# Fitting a minibinder to the helical face of VPS28

A surface built from helices offers a binder a mixed chemical problem: small side chains to fit against, larger nonpolar ones to cover, and charges of both signs to accommodate. The site here lies on the C-terminal domain of vacuolar protein sorting-associated protein 28 (VPS28) from Saccharomyces cerevisiae, and its partner is a 94-residue minibinder. All structures and outcomes below come from computation, with no laboratory measurement behind them.

Target sequence: FNAKYVAEATGNFITVMDALKLNYNAKDQLHPLLAELLISINRVTRDDFENRSKLIDWIVRINKLSIGDTLTETQIRELLFDLELAYKSFYALLD

Starting binder: SNNNGGAEGKTPEEVREGKEKMLSIAKEALKIDPKDERKMNAALIAIVKLANEYGDDEVILAASKAVIAYYIDYKLFIRKLNKFIKAAKEALAQ

The predicted pose of the binder on its target:
Amino acid sequence: FNAKYVAEATGNFITVMDALKLNYNAKDQLHPLLAELLISINRVTRDDFENRSKLIDWIVRINKLSIGDTLTETQIRELLFDLELAYKSFYALLD
Amino acid sequence: SNNNGGAEGKTPEEVREGKEKMLSIAKEALKIDPKDERKMNAALIAIVKLANEYGDDEVILAASKAVIAYYIDYKLFIRKLNKFIKAAKEALAQ
């Protein structure tokens, strides 16, 4: 693995989780953070891992929102849960 | 002196100061209440960013593994963070 790409993905993961825990819910704030996370994960590996596709599904769902829309509290909790599973699977892949 | 290798614009003093800063933040993270997630997350983001900017591959990977471990198990986090601190201290001694 490229160490700098791993560090970037790790930092981006924490940034998205922290934003969600701080109640960031706006499409305009969350979409760039999620997109950067997915891009940084792709730089580390092209291999599939559990919940990778759910992060992609979230980008698609958020893209369907209107400008200025927010995620509901339920959606924020679902996204955080999916992120937690994805990071465990990503970490297990790196070992 | 290294006049052609300075494309990034970092002096040896800047590199040493960056390493000292990441070490200081890591030592403080040992003292952060594990339930204070906001304070811990800020420290962990800083650690991995500074390691990426100023560390070699060994230091960067050690930082990343420690930071991820916080979200898995606190005892694992403490062991990995102490390993990172040792690696950072060794990098400063050189």

The binder meets the target with helices 2 and 3. Each design is made from the best design so far and compared with it.

## The surface around target A7 and T10

The substitution N52→E, in binder helix 2, is predicted to preserve affinity for the target. N52 rests against target K4 and A7 and forms a backbone hydrogen bond with K4. Glutamate brings a negative charge to a region holding both target K4 and E8, but its placement is too uncertain to explain the tie. N52 stays.

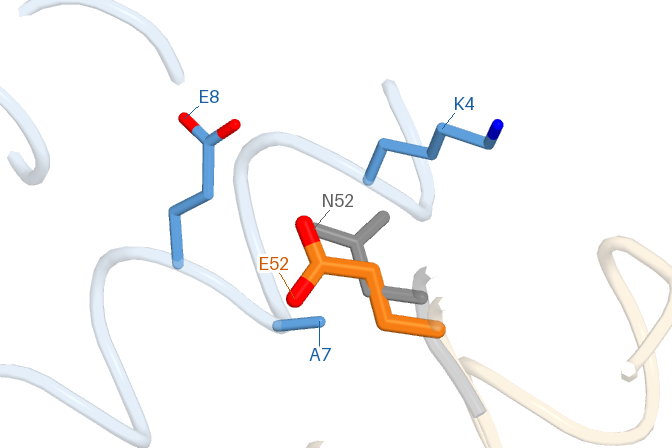
N52→E beside target K4, A7 and E8, with the old side chain gray, the new one orange and target residues blue. Here and below, any dashes link polar atoms that lie close in one sampled model; only those that persist from model to model count as bonds in the text.

With S64→F in helix 3, predicted affinity goes down. The small serine only grazes target V6, A7 and T10. The variant has no reliable modelled arrangement, but a phenyl ring may need more room than this gap provides. Serine is retained.

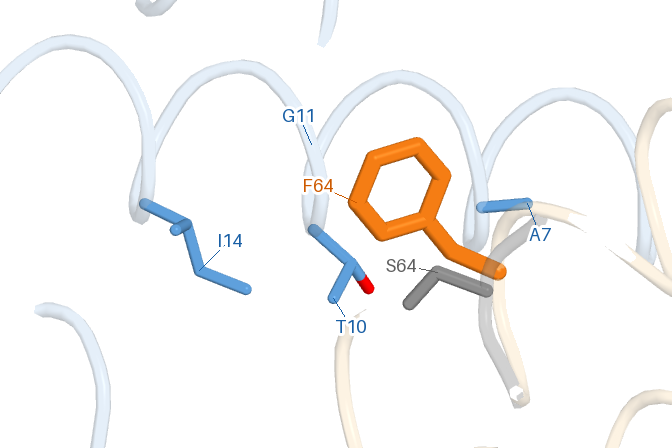
S64→F with target A7, T10, G11 and I14, the old binder overlaid on the new pose.

Modelled binding for V48→F, in helix 2, seems weaker than for the best design so far. Valine fits against target A7 and T10, whereas the phenylalanine cannot be placed with confidence. Its bulk plausibly holds the helices apart, and the substitution is dropped.

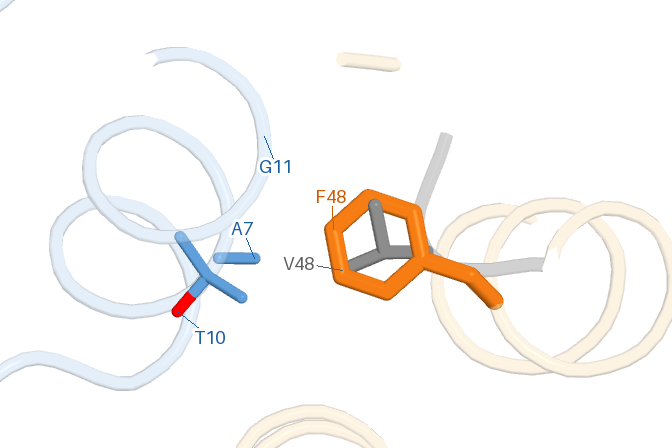
V48→F near target A7, T10 and G11.

Combining N52→G with D57→Y in helix 3 is a predicted setback. The original residues touch target K4 and A7, and target A3, respectively, and the new contacts are uncertain. Glycine may loosen helix 2, or tyrosine may crowd the interface, but the pair does not separate these effects. The starting binder remains the best design so far.

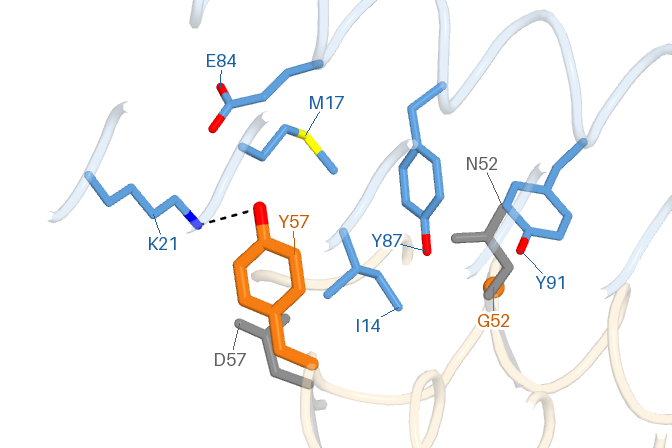
D57→Y and N52→G with target I14, M17, K21, E84, Y87 and Y91, the old binder overlaid on the new pose.

## The target's tyrosines and acidic side chains

I72→V, in helix 3, is predicted to enhance affinity greatly. Isoleucine leans on target Y91, while valine, one carbon smaller, meets target K88. Elsewhere, binder S64 settles against target T10 and binder K65 forms a salt bridge with target D95. Binder E37 loses its bridge to target K21, and binder V67 its contact with T10. Such scattered changes suggest that the interface seats itself differently, though they single out no cause. V72 is carried forward.

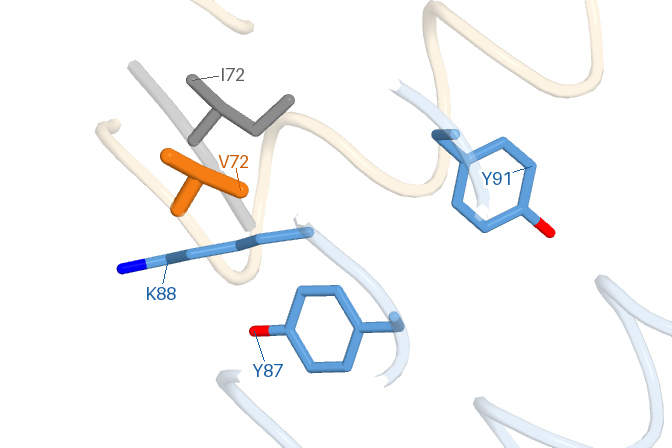
I72→V beside target Y87, K88 and Y91.

For S64→H together with Y71→Q, both in helix 3, predicted affinity falls sharply. S64 lies against target T10, while Y71 covers target I14, M17 and Y87 and makes a backbone hydrogen bond with Y87. Neither replacement has a dependable position. Crowding by histidine would echo the phenylalanine result at 64, but glutamine may also contribute. Both are discarded.

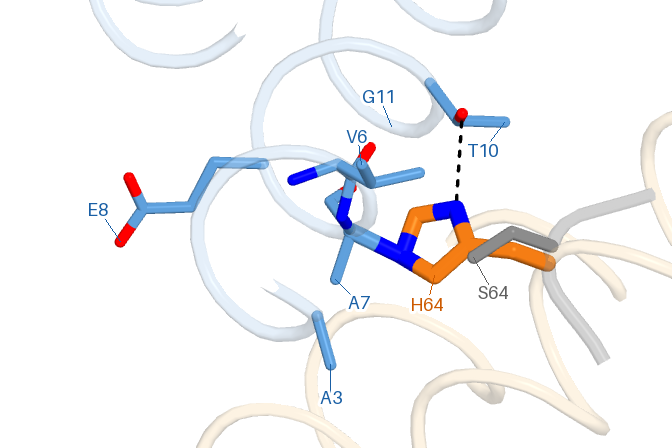
S64→H among target A3, V6, A7, E8, T10 and G11.

With N41→D in helix 2 and V72→I, computed binding is far weaker than for the best design so far. Neutral N41 contacts target D18; aspartate touches target I14 but puts a negative charge close to D18, which probably repels it. Isoleucine keeps the K88 contact and adds Y91. The surrounding changes that accompanied V72 reverse, including the bridge from binder K65 to target D95. Either substitution could account for the loss, and neither is kept.

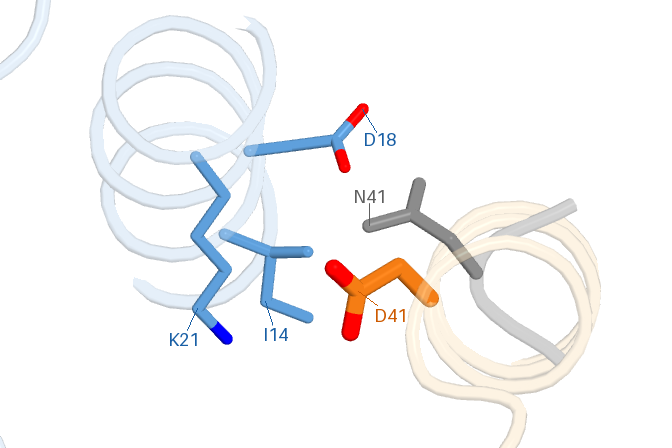
N41→D near target I14, D18 and K21.

The pair N52→K and Y71→S amounts to a predicted improvement. Lysine gives up the backbone hydrogen bond but still lies along target K4 and A7, and it reaches target E8 to form a salt bridge. Serine touches target Y87 while relinquishing I14 and M17. Binder E37 regains its bridge to target K21 and binder N41 meets I14, although the bridge to target D95 is lost. The new charge pair is an appealing explanation, but its effect is not isolated. Both substitutions are carried forward.

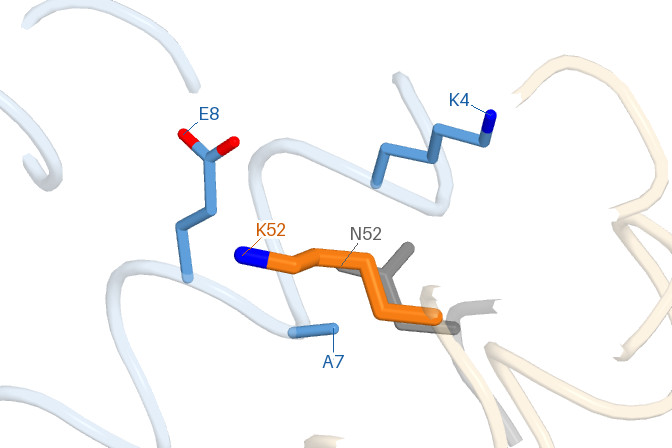
N52→K beside target K4, A7 and E8.

## Helix 3 and the rim near target K4

V67→A, in helix 3, is predicted to leave affinity about the same. Valine contacts target T10, whereas alanine only brushes T10, I14 and Y87. Binder S64 picks up T10 and the binder's own E8 pairs with target K4, while binder R38 and V72 lose contact with target L22 and Y91, respectively. These exchanges may cancel out. V67 stays.

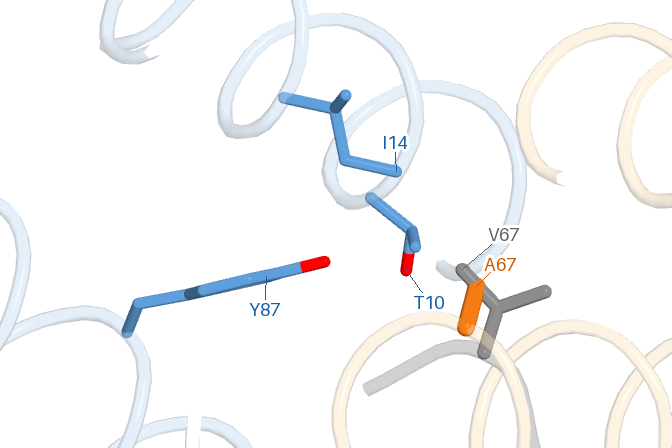
V67→A near target T10, I14 and Y87.

With N3→Y and G5→D, in the binder's N-terminal loop, predicted affinity goes up slightly. Position 3 has no consistent target contact before or after. Glycine 5 has none either, and aspartate there just reaches target K4. Farther away, binder A69 gains contact with target Y91. Weak charge attraction is possible, but the contacts do not clearly explain the gain. Both substitutions are kept.

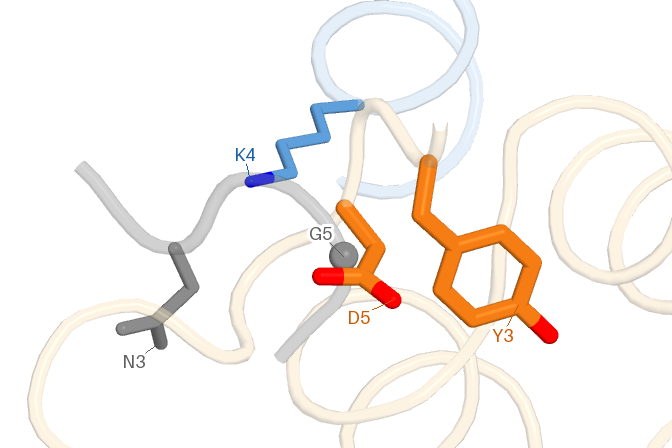
G5→D and N3→Y with target K4.

Modelled binding for D57→G with K65→Y, both in helix 3, seems much weaker than for the best design so far. D57 touches target A3 and K65 touches target L94, but the variant yields no trustworthy arrangement. Glycine could destabilize the helix, or a rigid ring could fit poorly where flexible lysine lay. The pair is set aside.

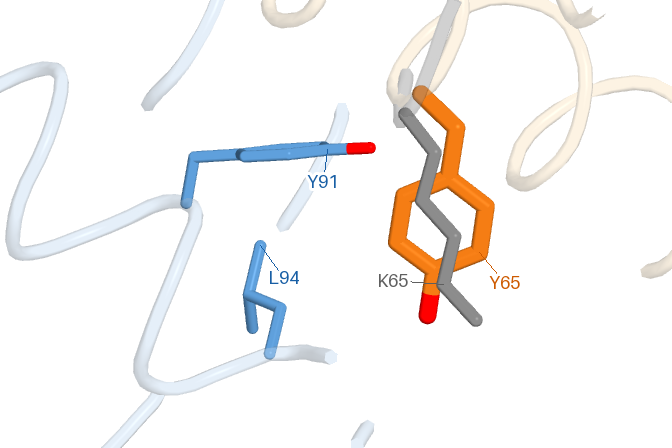
K65→Y beside target Y91 and L94.

K52→D combined with D57→L is a large predicted setback. Aspartate cannot reproduce lysine's salt bridge to target E8, and leucine replaces the acid next to target A3. Where the new side chains sit is unclear. Because glutamate at 52 ties with asparagine earlier, negative charge alone is an incomplete explanation; the lost bridge, shorter reach or change at 57 may matter. K52 and D57 remain.

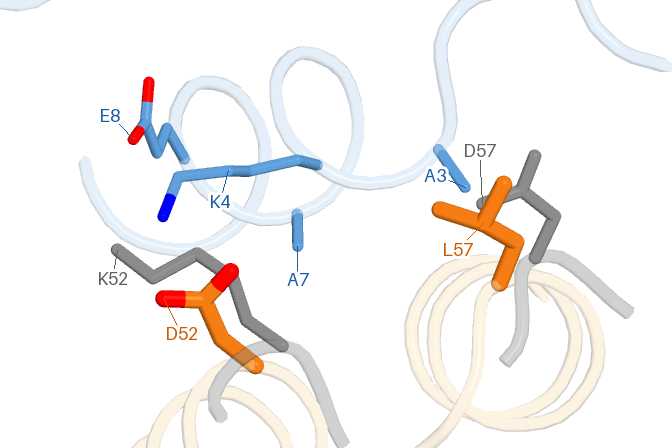
K52→D and D57→L with target A3, K4, A7 and E8.

## Nonpolar contacts at target Y91 and I14

V72→I on its own is predicted to preserve affinity. Valine now touches both target K88 and Y91, while isoleucine touches only Y91. Binder A69 loses Y91, and binder Y3 and N4 gain backbone hydrogen bonds to target K4, perhaps compensating. Valine's earlier advantage thus appears to depend on the surrounding sequence. V72 is retained.

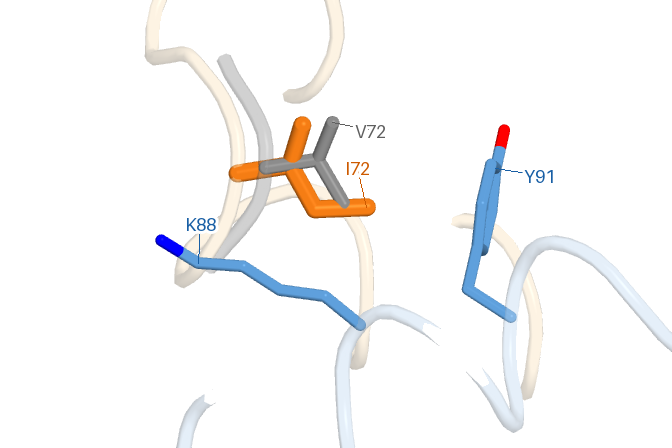
V72→I beside target K88 and Y91.

For I45→L, in helix 2, predicted affinity rises slightly. Isoleucine contacts target I14, and leucine keeps that contact while adding target G11. Leucine branches farther from the backbone, which may help it fill the hollow left by glycine's lack of a side chain. L45 is kept.

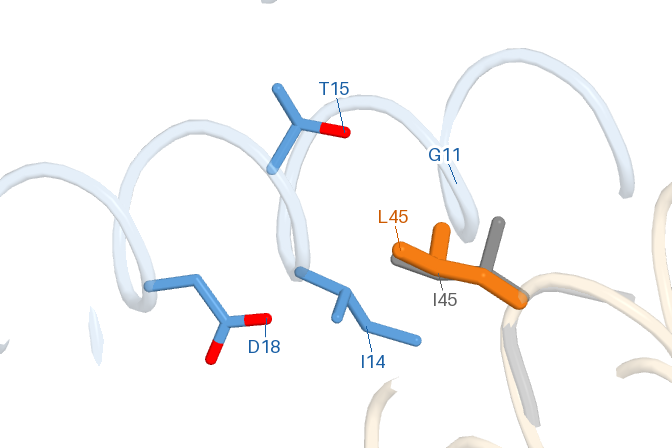
I45→L near target G11, I14, T15 and D18.

## The whole interface

The best design overall carries N3→Y, G5→D, I45→L, N52→K, Y71→S and I72→V. Its predicted binding is far better than that of the starting binder, and its interface is modelled with confidence.

Final binder: SNYNDGAEGKTPEEVREGKEKMLSIAKEALKIDPKDERKMNAALLAIVKLAKEYGDDEVILAASKAVIAYSVDYKLFIRKLNKFIKAAKEALAQ

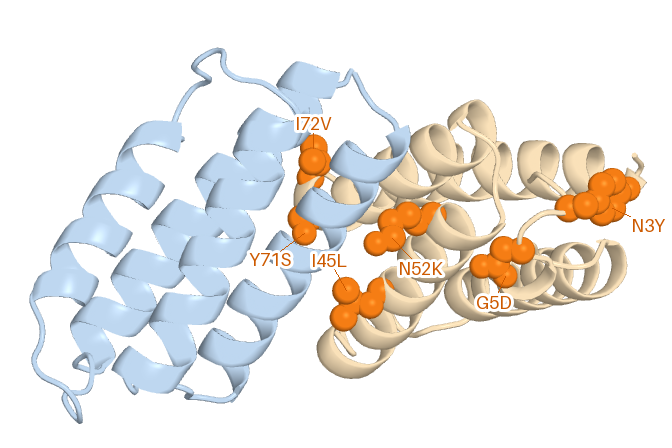
The final complex, with the target pale blue, the binder pale orange and side chains that differ from the start as orange spheres.

The predictions favor a compact aliphatic center: binder L45 against target G11 and I14, V48 against A7 and T10, and the unvaried I68 spanning T10, Y87, F90 and Y91. At binder position 72, facing target K88 and Y91, valine does as well as isoleucine or much better, depending on context. Position 67 tolerates alanine, and position 71 can do without its ring, at least alongside K52.

Around that center, the favored design offers complementary polar groups. Binder K52 pairs with target E8, binder E37 with target K21, and binder K80 with target D95, while neutral N41 hydrogen-bonds to target D18. The predictions argue against bulky rings at binder positions 48 and 64. With less certainty, since these substitutions come only in pairs, they also discourage an acid at 41, aspartate in place of K52, tyrosine at 65 and replacing D57.